Student: A leucine on one of the target's helices lies against both a methionine and a histidine of the binder. What are these two proteins?

Tutor: The target is a UspA domain-containing protein from Actinomycetes, and its partner is a 93-residue minibinder. Every structure and every verdict on binding here is computed, not measured.

Student: Here is the target: MTVLTAIAEGREGDHALTAGIAEARLLGTDLVLVNLRLSALDRSGVPEDPRTTVVERSGPGDRDPVDAVLDEIEARPDVDRLVIGLRRRSPVGKALLGSVSQRLLLESPVPVVAVKPPA

And here is the starting binder: MSLIEKLEKVIEELKEEIEKLKKEKGIPSSIEISMSIDKIDDKKFIFGLYIKTPDGMEIMIGHGLSKDIDEIKIVKKKLKEILVEYLERFKNN

Predicted structure:
Amino acid sequence: MTVLTAIAEGREGDHALTAGIAEARLLGTDLVLVNLRLSALDRSGVPEDPRTTVVERSGPGDRDPVDAVLDEIEARPDVDRLVIGLRRRSPVGKALLGSVSQRLLLESPVPVVAVKPPA
Amino acid sequence: MSLIEKLEKVIEELKEEIEKLKKEKGIPSSIEISMSIDKIDDKKFIFGLYIKTPDGMEIMIGHGLSKDIDEIKIVKKKLKEILVEYLERFKNN
Repeated sequence: MTVLTAIAEGREGDHALTAGIAEARLLGTDLVLVNLRLSALDRSGVPEDPRTTVVERSGPGDRDPVDAVLDEIEARPDVDRLVIGLRRRSPVGKALLGSVSQRLLLESPVPVVAVKPPA
Repeated sequence: MSLIEKLEKVIEELKEEIEKLKKEKGIPSSIEISMSIDKIDDKKFIFGLYIKTPDGMEIMIGHGLSKDIDEIKIVKKKLKEILVEYLERFKNN
């Protein structure tokens, strides 16, 4: 069993990382981090337990971020959960989902856990 | 009845079921459960089921896409089952 987590830029990605680690520990699984940032993920924040794999981008011209995530899920038949972060646009904002998050919720072949930070 | 009106009815039904479950399971009123509807286009909506943690984070524990009546019923059943399983965890504390 494996939890796969998409790491977007900024705080959204930070919360996704934290939530992904927590979910994998709760379920007793391995963890895959799909880094959607343009820079390499700081490995000091990557846990030794659960066992963690980091998938980096192939540079600025890499695949669409959604396709990058979905391809990794399809390549790994043992992925049971996708973890993502959501943006809080405003306390009273009407659109809470960005285009990447929306597409992942629509297209993920596995259940999605999404975390939205405090206002 | 329009799709948005059917979604609003499902939301209201789930809200009633959530409050009943919280009372039956002895779940603290401080555990907030909410739902949102996000429009994709004129005929498609995503709605999410969220649990708010004491520190103010919201965790979407389930979601659904509603574009026809049969999917609305399936999404309602799915979200209810997810909610019941999640709430059972608070009985252990």

How do they meet?

Tutor: The binder's third strand pairs with the target's backbone at Ala114 and Lys116. Your leucine is the target's Leu105, touched by the binder's Met60 and His63. Each step makes a substitution in the reference, meaning the best binder so far.

Student: What does His63→Gln do in that third strand?

Tutor: Predicted binding is much weaker. Histidine rests against the target's Leu105 and hydrogen-bonds to its backbone, whereas with glutamine no reliable binding mode emerges. A flexible amide may be a poor stand-in for the flat ring. The reference stays.

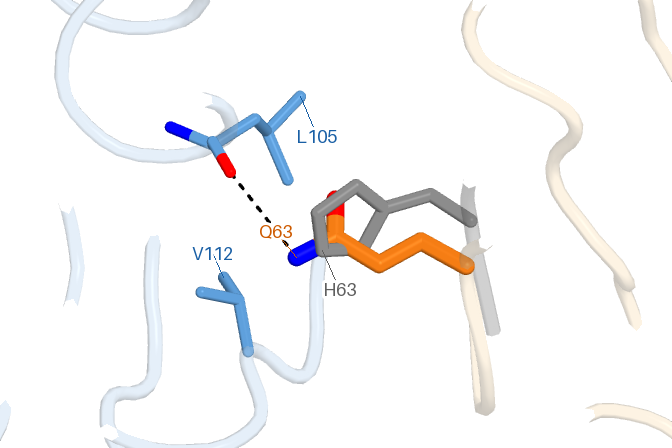
His63→Gln is shown with the old side chain in gray, the new one in orange, and the target's Leu105 and Val112 in blue. Dashes in these pictures mark polar contacts in a single prediction; the discussion ignores those that don't recur across predictions.

Student: And Asp55→Tyr, in a loop?

Tutor: It ranks lower and is dropped. Aspartate only grazes the target's Pro118, and the tyrosine variant has no dependable placement on the target. So faint a starting contact does little to explain the loss.

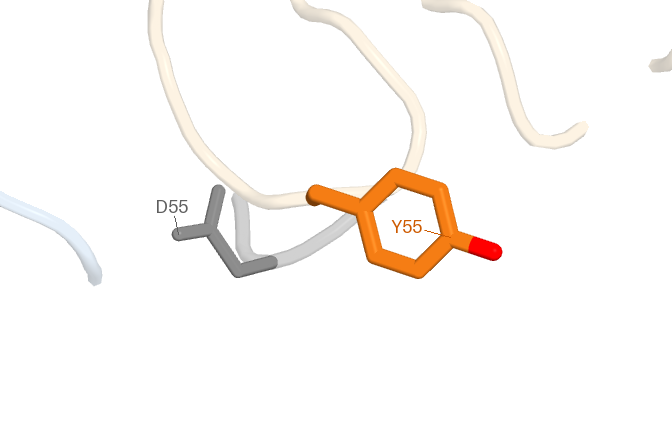
Asp55→Tyr is shown with no target residue near enough to draw.

Student: What about Gly64→Pro, in the third strand?

Tutor: Predicted binding is much stronger, and this becomes the reference. Glycine has no lasting contact, while proline's nonpolar ring settles against the target's Leu106. The whole binder shifts: its Ile46, Tyr50 and Asp55 now meet the target's Leu105, Arg89 and Pro118, respectively. Its Tyr50 leaves the target's Lys116, its Met57 leaves Val115, and its His63 gives up the hydrogen bond to Leu105. The gain may therefore come from the new placement as well as the ring.

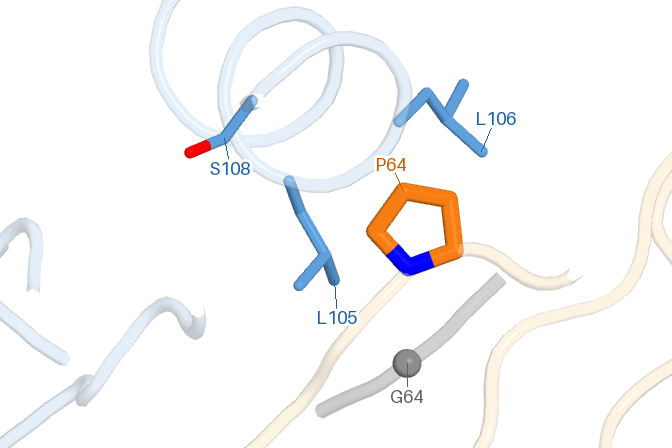
Gly64→Pro is shown near the target's Leu105, Leu106 and Ser108, with the old binder laid onto the new pose.

Student: How does Gly62→Thr fare in the same strand?

Tutor: It is expected to enhance affinity, so it joins Pro64 in the reference. Both residues make a backbone hydrogen bond with the target's Val112, and the binder's Ile59 actually loses touch with the target's Val115. No new contact explains the gain, but threonine favors strand geometry and may steady the pairing.

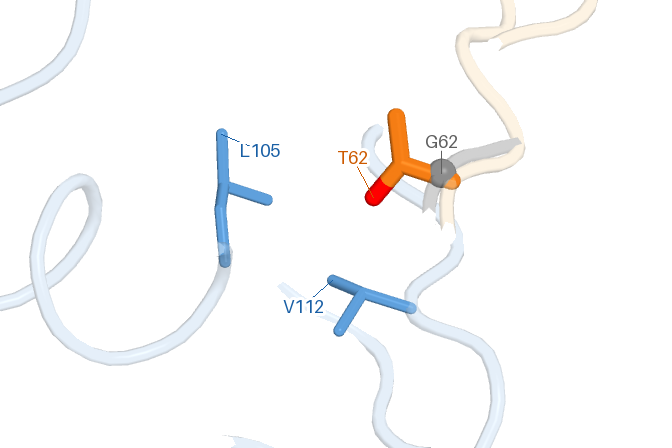
Gly62→Thr is shown beside the target's Leu105 and Val112.

Student: What follows from Lys52→Arg, in the second strand?

Tutor: The ranking is essentially unchanged, and lysine stays. Neither side chain holds a consistent contact with the target, and the positive charge is conserved.

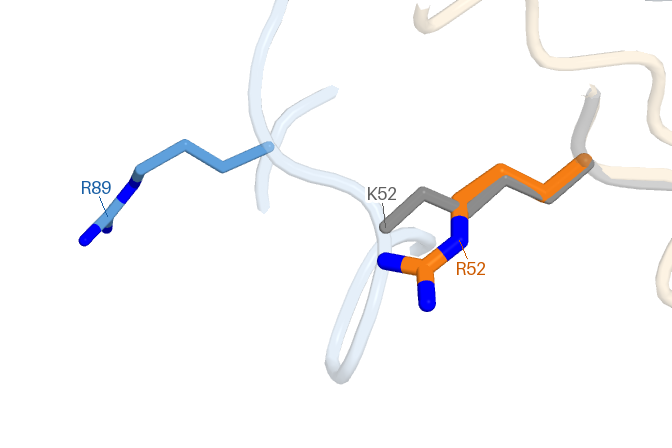
Lys52→Arg is shown with the target's Arg89.

Student: And Thr62→Val, back in the third strand?

Tutor: The predicted effect is negative. Valine keeps the backbone bond to the target's Val112 and adds contact with Leu105. The binder's Ile59 regains the target's Val115, but its Ile46 loses Leu105. Valine has nearly threonine's shape and also favors strands, so strand preference cannot be the whole story, and the hydroxyl may matter. Thr62 remains.

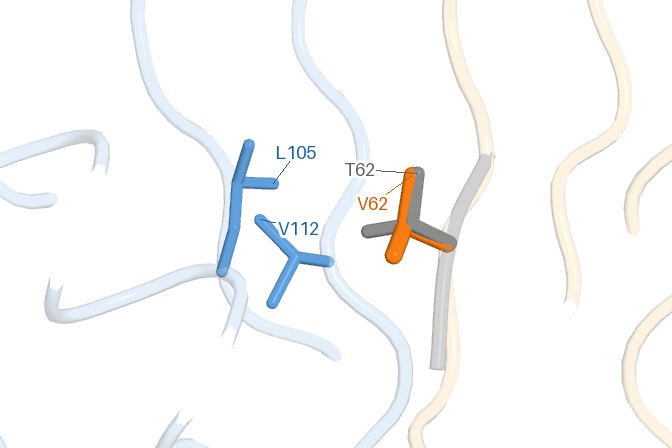
Thr62→Val is shown next to the target's Leu105 and Val112.

Student: What does Leu7→Ile do in the first helix?

Tutor: Predicted binding stays about level. This exchanges similar hydrophobic residues at a position where neither engages the target, and it is not carried forward.

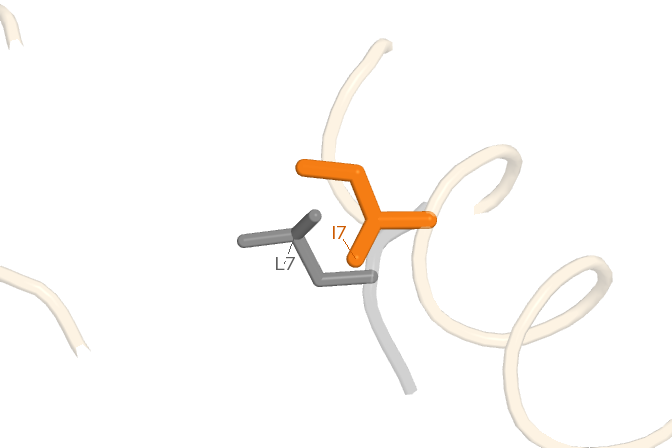
Leu7→Ile is shown without target residues, none being close enough.

Student: How about Asp55→Val in the loop?

Tutor: It ranks about the same, so aspartate stays. In the current reference, Asp55 lies against the target's Pro118 and makes a backbone hydrogen bond with Ala119. Valine keeps only the former, while the binder's Glu58 picks up the target's Arg89. The negative charge seems dispensable. Tyrosine's bulk might explain its poorer showing, though that substitution is made in the starting design.

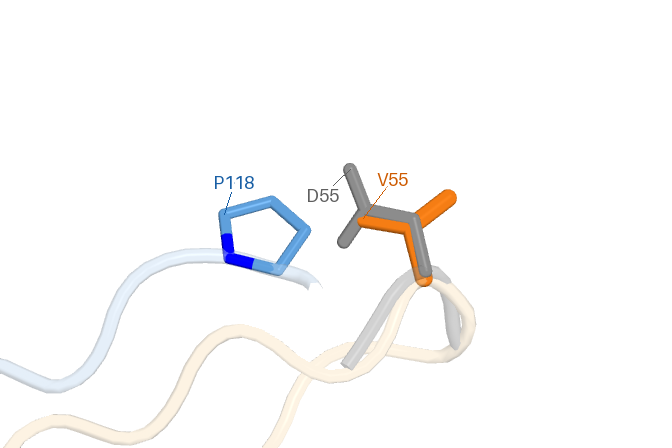
Asp55→Val is shown beside the target's Pro118.

Student: What happens with Ile82→Gln, in the second helix?

Tutor: The design is predicted to bind far more weakly. Isoleucine nestles against the target's Arg81 and Pro111, which glutamine merely brushes. The binder's Ile46, Pro64 and Lys78 also lose the target's Leu105, Leu106 and Pro111, respectively, although Thr62 gains Leu105. A polar amide probably suits this spot poorly and loosens the wider interface. Ile82 is retained.

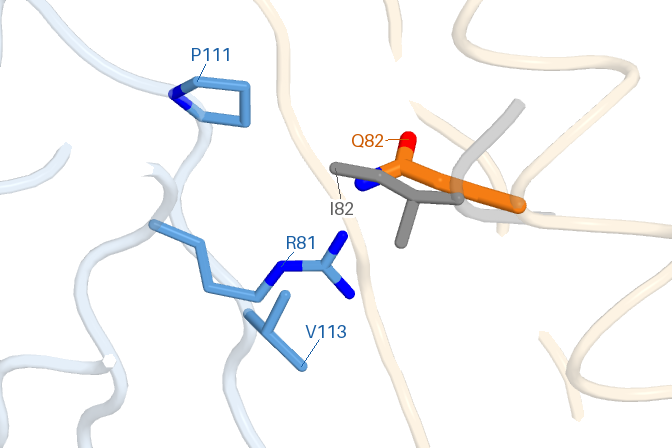
Ile82→Gln is shown with the target's Arg81, Pro111 and Val113.

Student: And Glu58→Leu, in the third strand?

Tutor: Expected affinity hardly moves. Leucine preserves both the backbone bond and the packing with the target's Lys116, and it reaches Leu86 too. The binder's Met57 gains the target's Pro117, while its Met60 loses Leu105 and Ala114. These changes may cancel, and the acid appears optional. The reference keeps glutamate.

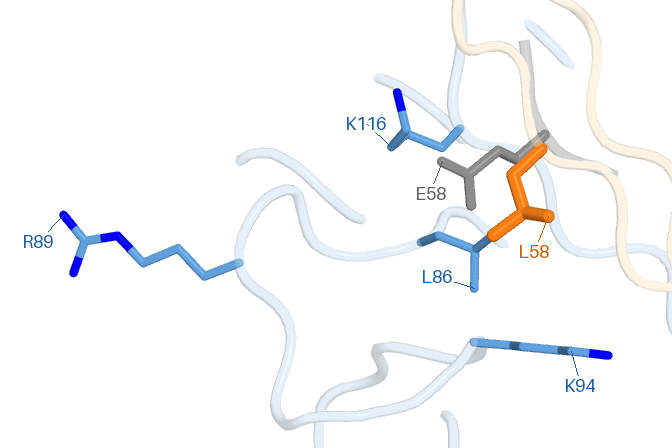
Glu58→Leu is shown among the target's Leu86, Arg89, Lys94 and Lys116.

Student: What of Leu79→Arg, in the second helix?

Tutor: It ranks far lower and is discarded. Leucine sits against the target's Pro111, but arginine scarcely reaches it. The binder's His63 also loses that proline, and its Ile46 loses the target's Leu105. New contacts from the binder's Met57, Ile59 and Thr62 do not compensate. A long, charged side chain seems ill suited to packing on a nonpolar ring.

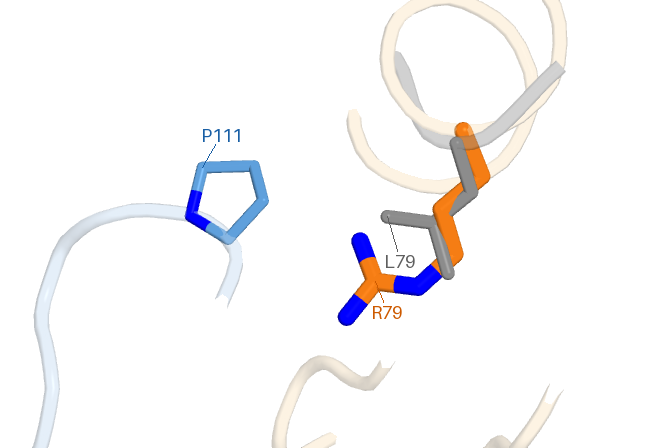
Leu79→Arg is shown near the target's Pro111.

Student: How does Thr62→His compare?

Tutor: This substitution is expected to reduce affinity, so threonine stays. Like valine, histidine keeps the bond to the target's Val112 and presses on Leu105. The binder's Ile46, Pro64 and Leu79 lose the target's Leu105, Leu106 and Pro111, respectively. Its Lys78 forms a salt bridge with the target's Asp80 but also nears the positive Arg81. The ring may be crowding its neighbors out of place.

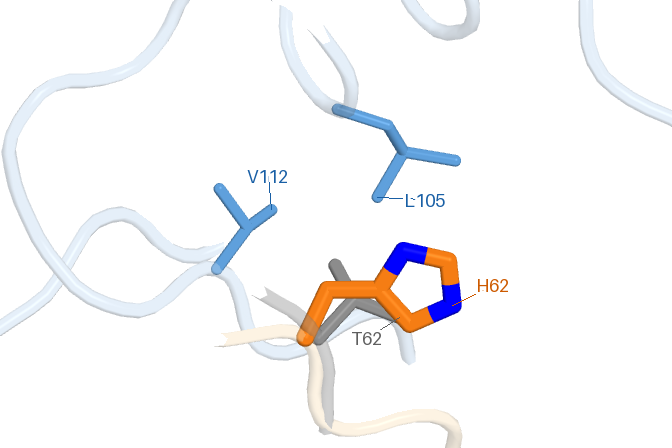
Thr62→His is shown alongside the target's Leu105 and Val112.

Student: What does Met60→Leu do in the third strand?

Tutor: The predicted effect is neutral, and methionine remains. Methionine touches the target's Leu86, Ala95, Leu105 and Ala114, whereas leucine keeps only the backbone bond to Ala114. The binder's Glu58 gains the target's Arg89, but the contacts do not clearly explain why the lost packing costs so little.

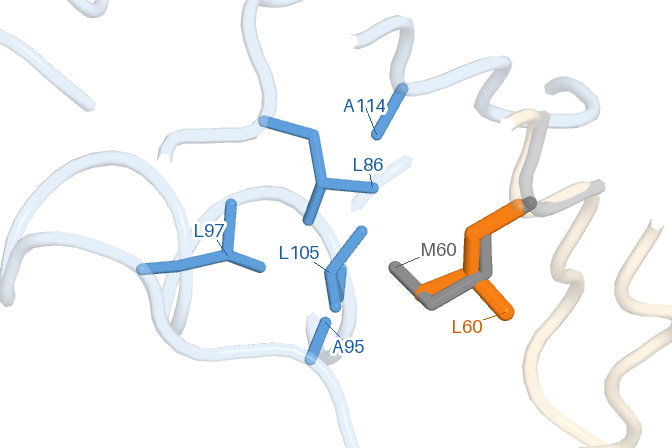
Met60→Leu is shown among the target's Leu86, Ala95, Leu97, Leu105 and Ala114.

Student: And Leu79→Phe, in the second helix?

Tutor: Predicted binding is weaker. Phenylalanine gives up leucine's contact with the target's Pro111 and finds no stable replacement, while the binder's Lys78 again approaches the target's Asp80 and Arg81. Taken with arginine, this suggests that leucine's size and shape matter along with its nonpolar character. Leu79 stays.

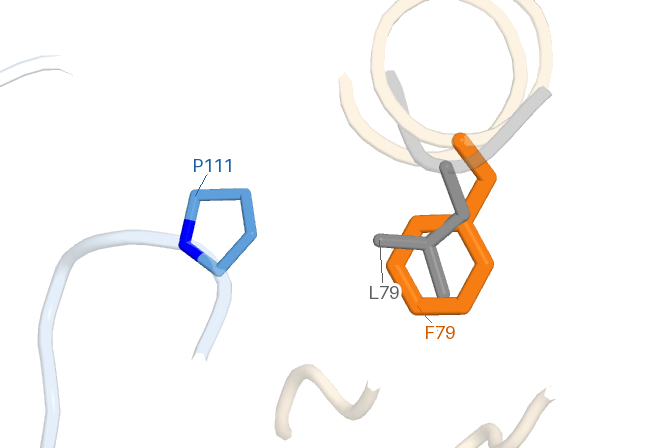
Leu79→Phe is shown with the target's Pro111.

Student: What about Met60→Trp?

Tutor: It is predicted to bind more tightly and enters the reference, alongside Thr62 and Pro64. Tryptophan retains the target's Leu86, Ala95 and Leu105 and extends to Leu97. It no longer packs against Ala114, but their backbone bond holds. The binder's Ile46 loses the target's Leu105. The broad indole plausibly covers this hydrophobic patch in a way that neither methionine nor leucine can.

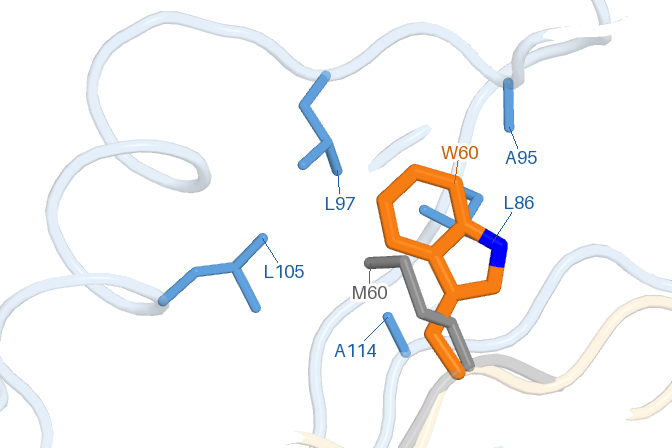
Met60→Trp is shown with the target's Leu86, Ala95, Leu97, Leu105 and Ala114.

Student: What comes of Thr62→Arg?

Tutor: The predicted effect is strongly negative, and the reference stands. Arginine keeps the bond to the target's Val112 and leans on Leu105, while the binder's Trp60, His63 and Pro64 lose the target's Leu105, Val110 and Leu106, respectively. Its Lys78 also nears the like-charged Arg81 of the target. The binder's Glu58 gains a salt bridge to the target's Lys116, and its Ile61 meets Val113, but these do not make up the difference. Every replacement for threonine touches Leu105 and ranks lower, suggesting that this contact disturbs the fit.

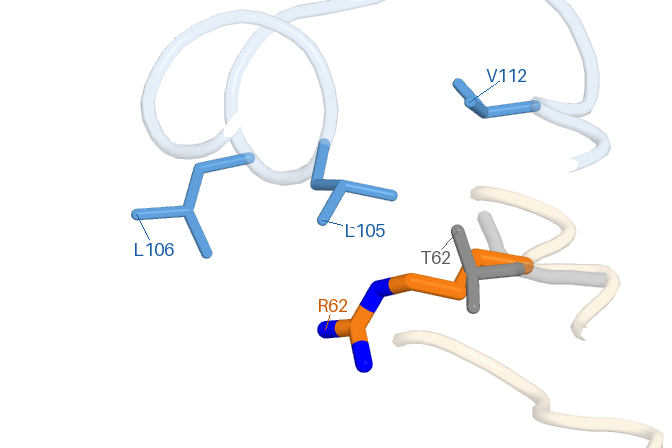
Thr62→Arg is shown near the target's Leu105, Leu106 and Val112.

Student: And Tyr86→Val, in the binder's second helix?

Tutor: The ranking is much the same, so tyrosine stays. It hydrogen-bonds to the target's Glu23 and lies against Glu23 and Val113, whereas valine just skims Glu23 and Leu26. Other contacts reshuffle: for example, the binder's Ile46 moves from the target's Leu106 to Leu105, and its Ile59 regains Val115. Such trades may offset the lost bond.

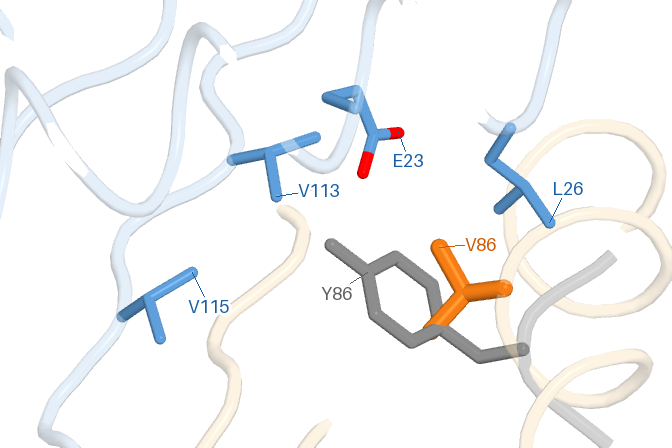
Tyr86→Val is shown with the target's Glu23, Leu26, Val113 and Val115.

Student: Which design comes out best overall?

Tutor: The one with Met60→Trp/Gly62→Thr/Gly64→Pro. It ranks far higher than the start, and its interface is predicted with confidence.

Its sequence is: MSLIEKLEKVIEELKEEIEKLKKEKGIPSSIEISMSIDKIDDKKFIFGLYIKTPDGMEIWITHPLSKDIDEIKIVKKKLKEILVEYLERFKNN

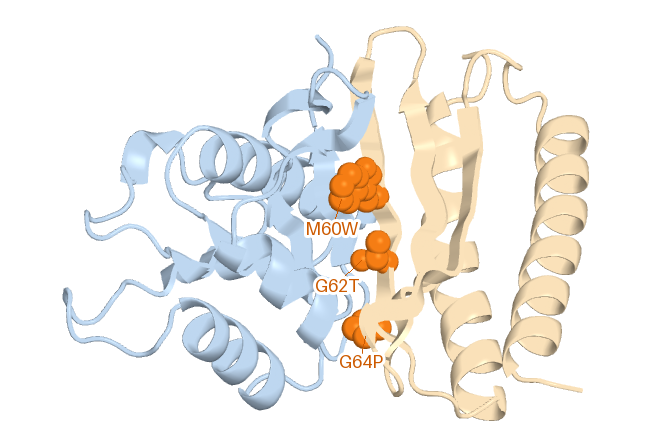
The whole final complex is shown with the target in pale blue, the binder in pale orange, and the side chains that differ from the start as orange spheres.

Student: So what does this target want from a binder?

Tutor: The predictions favor a strand whose backbone pairs with the target's Val112, Ala114 and Lys116, with well-fitted nonpolar packing on either side. On that binder strand, they favor a large aromatic at 60 for the patch around the target's Leu97 and Leu105, a small hydroxyl-bearing threonine at 62, histidine over glutamine at 63, and proline at 64 against the target's Leu106. In the binder's second helix, they favor aliphatic residues, Leu79 and Ile82, against the target's Pro111.

Binder positions 7, 52, 58 and 86 tolerate the substitutions tried, and 55 accepts valine, though tyrosine ranks lower there in the starting design. The predictions argue against valine or bulky side chains at 62, arginine or phenylalanine at 79, and a polar amide at 82.